Side-chain changes in a minibinder against a DsrE/DsrF-like protein

The target was a DsrE/DsrF-like family protein from Alcanivoracaceae, or possibly one domain of it.

Target sequence: MSPLLICRTPPHQDDSLAELLDMALTLAAFGQSVTLLFLGEAIQHLIGHGPATGRRDITELLNALSDYGITCAAPHSALETVTPFVPVTAVNDDALPALLAQASHAWGW

Starting binder sequence: SAAARRRRARMRLFIEGDRVVAEARLDEPLPNPAAPVDGLGDPALAGVPVEVRRSRNVVRLYVPAEYMTAEVPFAIGDELRRLVLEQ

Co-folded model of the target and the binder:
């Protein structure tokens, strides 16, 4: 079973991404291959607003996630309008409902 | 509905020292917890020394990292949810 963690909030609104990263790293430390899915305004985390206005350590961690077996993903349509500074797997928009329905252990937030 | 009226909680999972911590932070304080923490019912937690700590609006479950299997993070998450949202 591959955990799916979902980020829905933009940078600077709250600590949601930092907490999701803690969760992803914890799951990965115990052998899980984790997908971190960015929906809606959360895509803004991936376009590099870090050093000037955001958390620099989060930006650097996002670039290192693949070393931990953590995949960043976003809807294909969202990726057509931005250029992420990290590797991001595109999820076909028509595949999103099935992906979300298969998420069995989304930790609430 | 009753489900829509459950307490909202912000859930976290992280490592602190040699322990894994599952945390729920509630929007509203917990009722005074007079009920004891009965045994955690999930079979994946059988024999796992889970420590439970409660404060006014936070519940934490602590699990020593040496007891973590692949199923334990999910089991402690489910038990944490049960402790704060269904009780």
């Amino acid at each position: 079973m591959s955990p799916l963690l979902i980020c829905r909030t933009p940078p600077h609104q709250d600590d949601s991404l930092a907490e999701l990263l803690d969760m992803a790293l914890t799951l990965a430390a115990f052998g899980q291959s984790v997908t971190l899915l960015f929906l809606g305004e959360a895509i803004q985390h991936l376009i590099g607003h870090g050093p000037a206005t955001g958390r620099r350590d989060i930006t650097e961690l996002l670039n290192a996630l693949s070393d931990y077996g953590i995949t960043c993903a976003a809807p294909h349509s969202a990726l057509e309008t931005v250029t992420p500074f990290v590797p991001v797997t595109a999820v076909n928009d028509d595949a999103l409902p099935a992906l979300l329905a298969q998420a069995s252990h989304a930790w609430g937030w | 509905s009753a489900a829509a009226r459950r307490r909202r909680a912000r859930m976290r999972l992280f490592i602190e020292g040699d322990r894994v911590v599952a945390e729920a932070r509630l929007d509203e304080p917990l009722p005074n917890p007079a009920a004891p923490v009965d045994g955690l019912g999930d079979p994946a937690l059988a024999g796992v020394p889970v420590e439970v700590r409660r404060s006014r609006n936070v519940v934490r479950l602590y699990v020593p990292a040496e007891y973590m299997t692949a199923e334990v993070p999910f089991a402690i998450g489910d038990e944490l949810r049960r402790l704060v949202l269904e009780q």

All structures and outcomes below were computed rather than measured, and real binding may differ.

1. L80F, in the binder's second helix, was predicted to improve binding. Neither leucine nor phenylalanine made steady contact with the target, so any benefit was probably indirect. The binder shifted its pose, bringing its Met11 against target Glu19 and its Arg12 against target Asp22, though also near the like charge of target Arg56. This variant became the parent sequence.

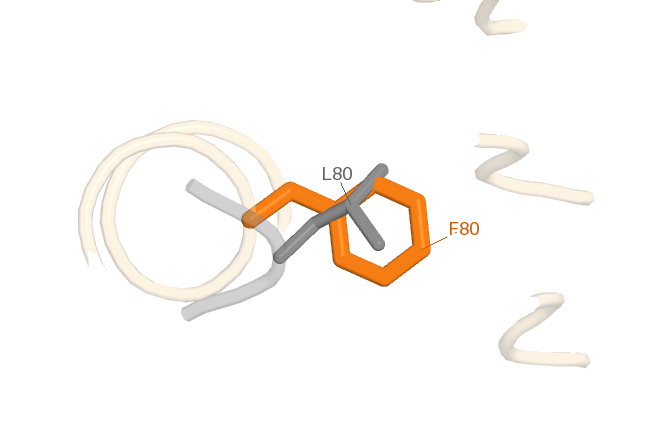
L80F, with the old binder laid onto the new pose, the old side chain gray and the new one orange; target residues, blue in the close-ups, are too distant to appear here. Here and below, any dashes link polar atoms that lie close in one sampled model; the text counts only contacts that most of the models share.

2. G77R, in the same helix, was expected to reduce affinity. Glycine had only grazed target Met23, Trp107 and Trp109, whereas arginine lay against them and formed a hydrogen bond to target His105. However, binder Met11, Leu13 and Glu71 lost their contacts with target Glu19, Asp22 and His105, respectively. These losses may have outweighed the local gain, and the change was set aside.

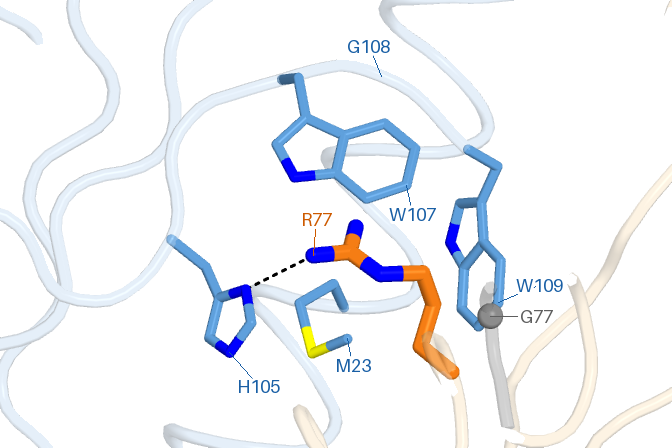
G77R with target Met23, His105, Trp107 and Trp109.

3. With A65N, the design was more likely to bind, by the model. This loop position rested against target Phe30 both before and after the change, so the contacts did not explain the gain. Asparagine often stabilizes turns and may have suited the loop's shape. It was carried into the parent sequence.

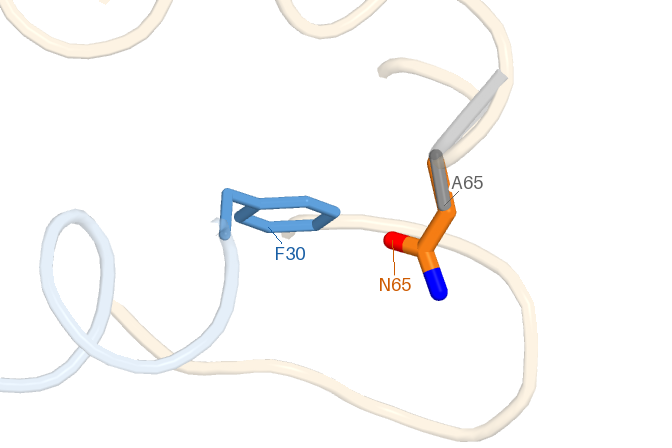
A65N beside target Phe30.

4. M68I brought a large predicted loss. Binder Met68, also in a loop, had packed against target Phe30, but the isoleucine variant could not be placed on the target with confidence. A flexible, unbranched methionine may fit against that ring more easily than a side chain that branches next to the backbone. Met68 stayed.

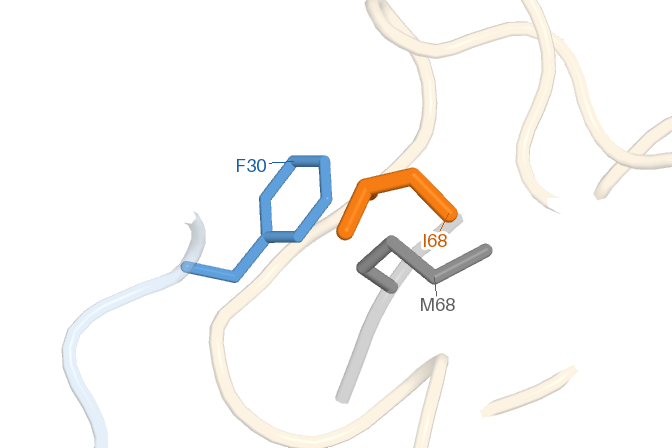
M68I beside target Phe30.

5. P31A+G39P+P73I+G77R was expected to enhance affinity. The loop positions 31 and 39 had no steady target contact before or after. In the second helix, Ile73 kept the proline's contacts with target Thr26 and Leu27 and added Met23 and Phe30, a largely nonpolar surface well suited to isoleucine. Arg77 packed on target Met23, Trp107 and Trp109, while binder Leu13 lost its packing against target Asp22. No single change could take the credit, and G77R alone had been a predicted loss in an earlier parent, so its value may depend on its surroundings. All four changes entered the parent sequence, as part of the same variant.

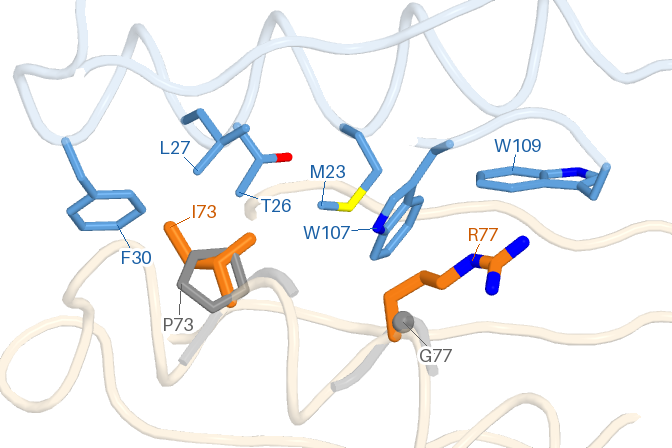
P73I and G77R with target Met23, Thr26, Leu27, Phe30, Trp107 and Trp109.

6. R12D, in the binder's first strand, left predicted binding about the same. Arginine had formed a salt bridge with target Asp22 while lying close to target Arg56. Aspartate gave up that bridge and put a negative charge near Asp22, but binder Arg10 gained contact with target Asp15, and the backbone of binder Met11 made a hydrogen bond to target Glu19. With opposite charges nearby on the target, neither sign may hold a clear advantage here. The parent sequence kept Arg12.

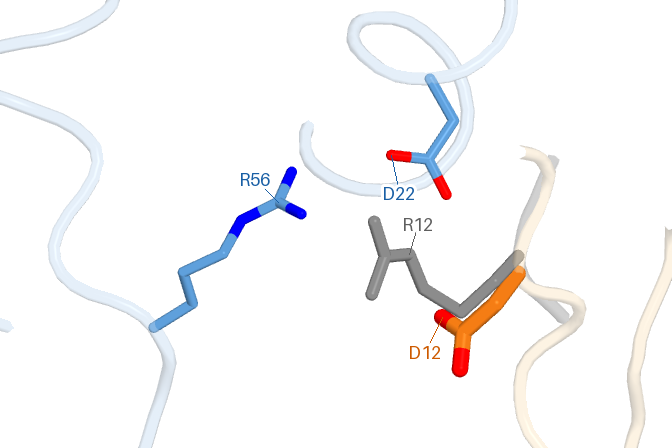
R12D with target Asp22 and Arg56.

7. R81L, in the second helix, made little difference to expected affinity. Arginine had lain against target Trp109, whereas leucine only brushed it. Although arginine is well suited to aromatic rings, this particular contact apparently contributed little. The change was not adopted.

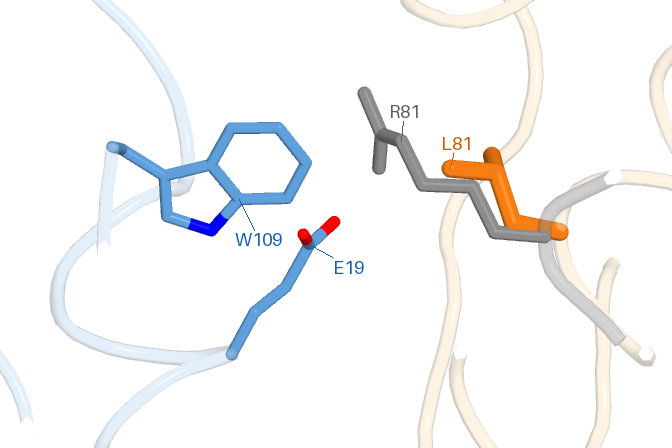
R81L with target Glu19 and Trp109.

8. With A70E, also in the second helix, the design was about as likely to bind as before, by the model. Alanine had touched target Gln32. Glutamate also reached target Pro3 and His105 and formed hydrogen bonds to target Ser104 and His105, while binder Asp78 gained one to target Trp107. The cost of stripping water from a carboxylate may have cancelled the value of the new bonds. Ala70 remained.

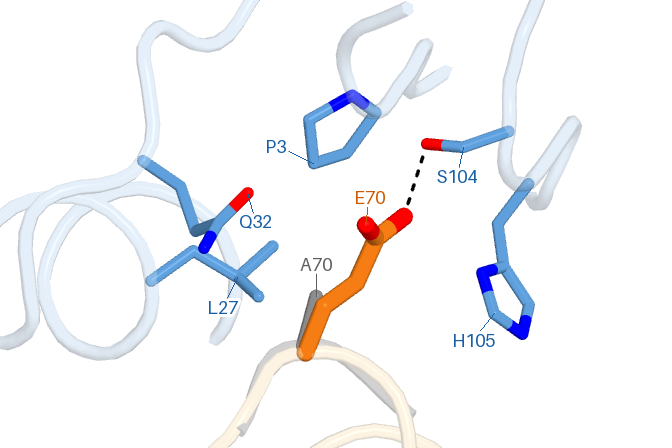
A70E with target Pro3, Gln32, Ser104 and His105.

9. I73M was predicted to impair binding severely. Methionine still met target Met23, Thr26 and Leu27 but no longer Phe30. The losses spread, as binder Leu13, Ala70 and Phe74 parted from target Thr26, Gln32 and Pro3, respectively. Being hydrophobic was evidently not enough, and the compact, branched shape of isoleucine probably seated the helix better. Ile73 was retained.

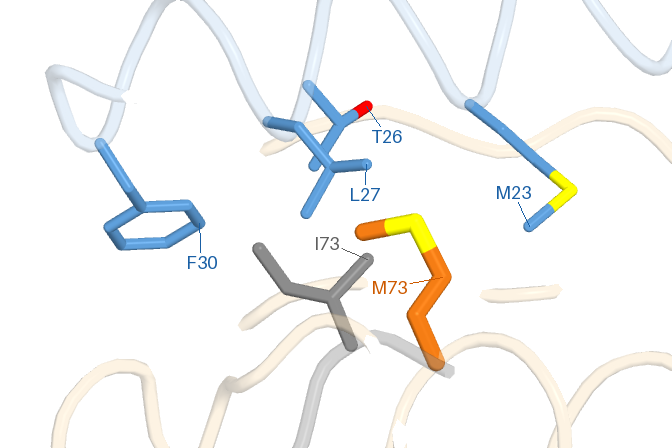
I73M with target Met23, Thr26, Leu27 and Phe30.

10. R77L was expected to reduce affinity sharply. Arginine had spanned target Met23, Trp107 and Trp109, but leucine held only Trp107, and the pose shifted. Binder Arg10 gained salt bridges to target Asp14 and Glu19. Meanwhile, binder Arg12 lost its packing on target Asp22, binder Leu13 lost its backbone hydrogen bond to that residue, and binder Ala70 left target Gln32. In this parent sequence, arginine's reach and its flat, charged tip seemed to suit the tryptophans, although adding it had not helped in variant 2. Arg77 stayed.

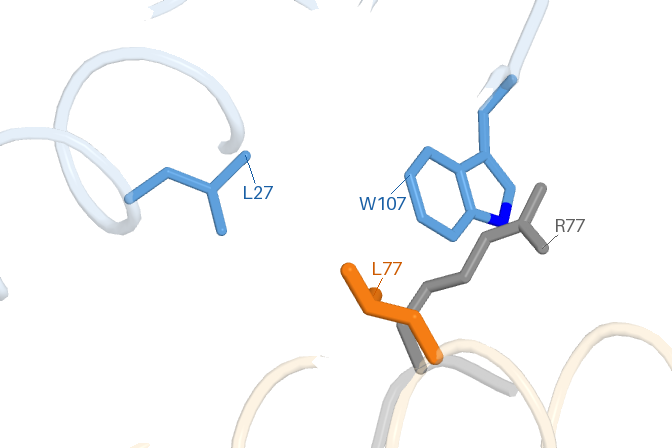
R77L with target Leu27 and Trp107, the old binder laid onto the new pose.

11. R12F+A70G+F74Y+R81K produced a large predicted loss. The model found no reliable placement for this variant, so its contacts were unknown. In the parent sequence, Arg12, Ala70 and Arg81 had met target Asp22, Gln32 and Trp109, respectively, and Phe74, in the second helix, had nestled among target Pro3, Leu5, Met23, Leu27, His105 and Trp107. A tyrosine hydroxyl could be costly in that mostly nonpolar pocket, and glycine could loosen the helix, but no change was tested alone. None was kept.

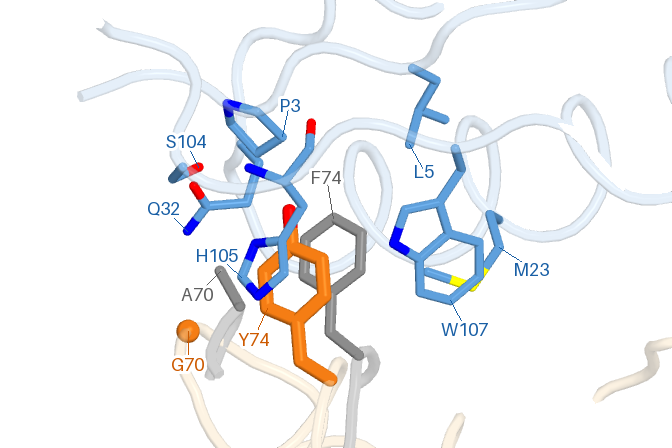
F74Y and A70G with target Pro3, Leu5, Met23, Gln32, His105 and Trp107, the variant laid onto the earlier design's pose.

12. M68I, now made in the newer parent sequence, was predicted to impair binding. This time isoleucine packed on target Phe30, as methionine had, and the loss was less severe than in variant 4. The contacts alone did not account for it, though both results suggested a preference for methionine's shape. The change was dropped.

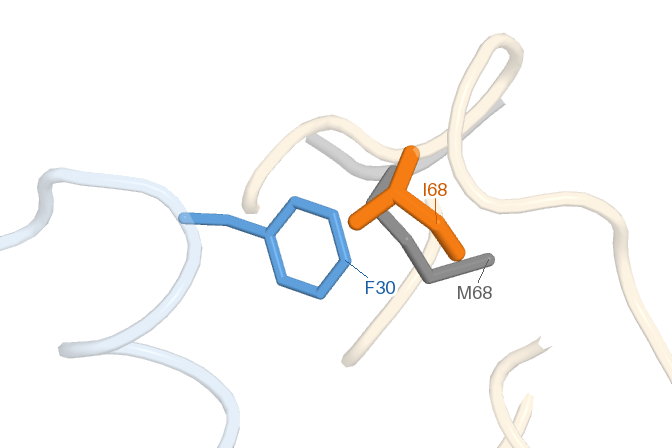
M68I in the newer parent sequence, beside target Phe30.

13. L13F, in the first strand, made the design less likely to bind, by the model. Phenylalanine kept the backbone hydrogen bond to target Asp22 and the contact with target Met23, but packed against Asp22 instead of target Thr26. Target Trp109 also lost binder Arg77 and gained binder Arg6. The ring may have been too bulky for the space that leucine filled, and Leu13 was retained.

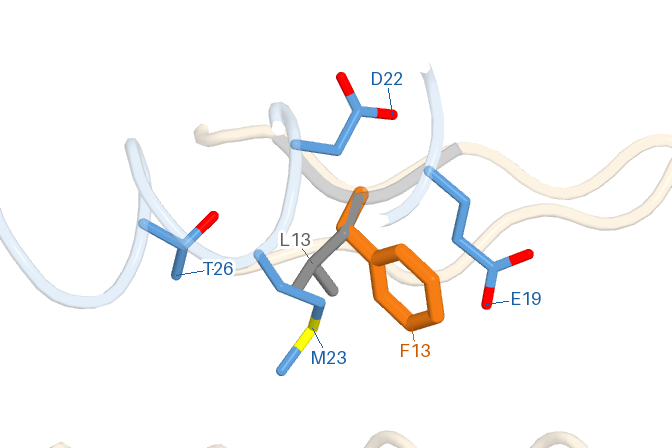
L13F with target Glu19, Asp22, Met23 and Thr26.

14. For M68Y, the model predicted a steep fall in affinity. Methionine had rested on target Phe30, and with tyrosine no trustworthy pose emerged. Aromatic rings can pair well, but this result and those for isoleucine suggested that the site favored a slender, flexible side chain. The parent sequence kept Met68.

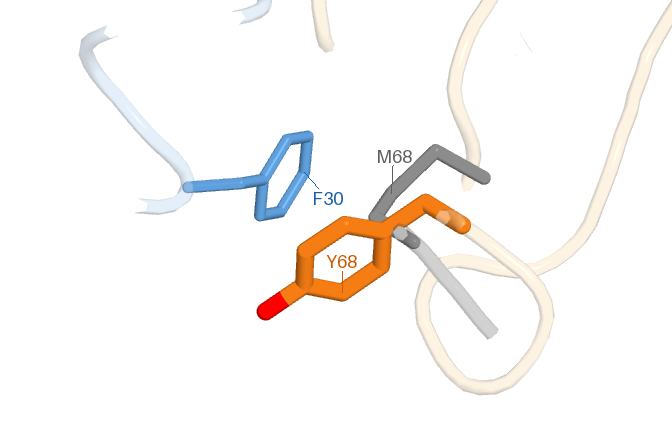
M68Y beside target Phe30.

15. N65L was a predicted loss. Leucine touched target Phe30, as asparagine had, but binder Val20, in the second strand, lost contact with target Thr26. Since asparagine had outperformed both alanine and leucine, its advantage may have come from loop geometry or polarity rather than hydrophobic packing. Asn65 stayed.

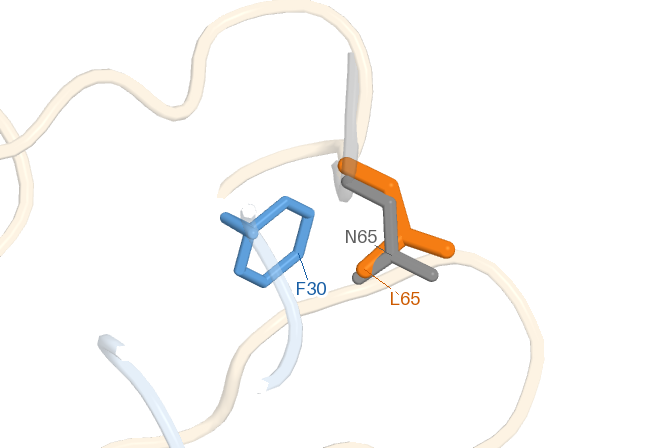
N65L beside target Phe30.

16. R81Y left expected affinity essentially unchanged. Arginine had packed on target Trp109, and tyrosine made no steady contact with the target. As with leucine in variant 7, giving up this interaction appeared to cost little. The change was not carried forward.

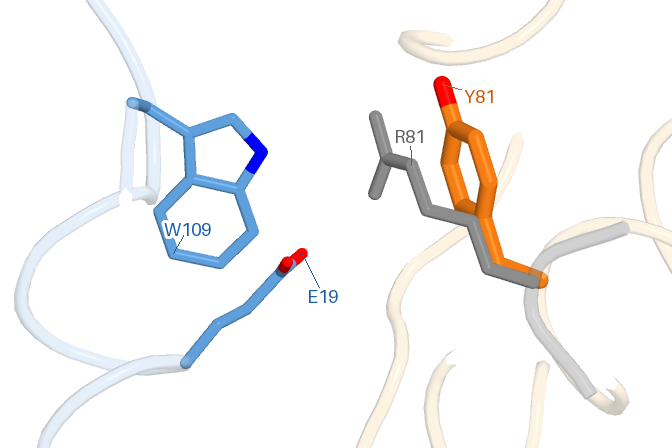
R81Y with target Glu19 and Trp109.

The best design overall was variant 5, which carried P31A+G39P+A65N+P73I+G77R+L80F relative to the start. It was far more likely to bind than the starting design, by the model, and its interface was predicted with confidence.

Final binder sequence: SAAARRRRARMRLFIEGDRVVAEARLDEPLANPAAPVDPLGDPALAGVPVEVRRSRNVVRLYVPNEYMTAEVIFAIRDEFRRLVLEQ

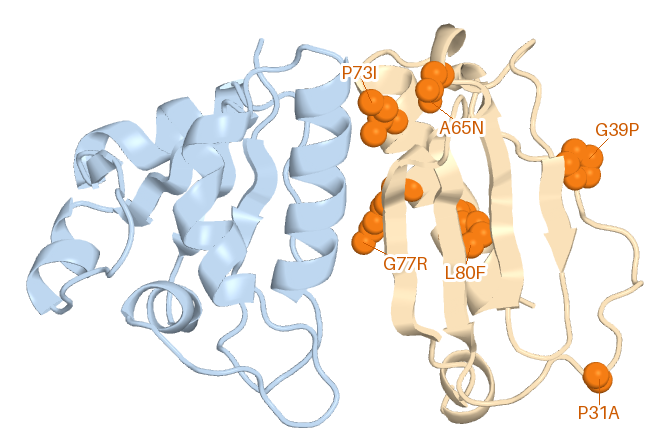
The final complex, with the target pale blue, the binder pale orange and the side chains that differ from the start shown as orange spheres.

The predictions favored a binder that covered the target's helical face at Met23, Thr26, Leu27 and Phe30 with closely fitted nonpolar side chains. On the binder, that meant isoleucine rather than methionine at 73 and leucine rather than phenylalanine at 13, where the backbone also bonded to target Asp22. Binder Phe74 filled the pocket running from target Pro3 and Leu5 to Trp107, although it was never varied alone. Around target Phe30, the binder's loop did best with asparagine at 65 and methionine at 68, alongside Ile15 and Val20 from its strands.

Arginine at binder position 77 was favored over leucine against target Trp107 and Trp109, but was adopted only in company with other changes, including P73I. Phenylalanine at 80 was favored without steady target contact. Binder positions 12, 70 and 81 tolerated the single changes tried, and extra hydrogen bonds from 70 brought no predicted gain. The predictions argued against isoleucine or tyrosine at 68, leucine at 65, and, more broadly, changes that won a local contact while loosening the fit elsewhere.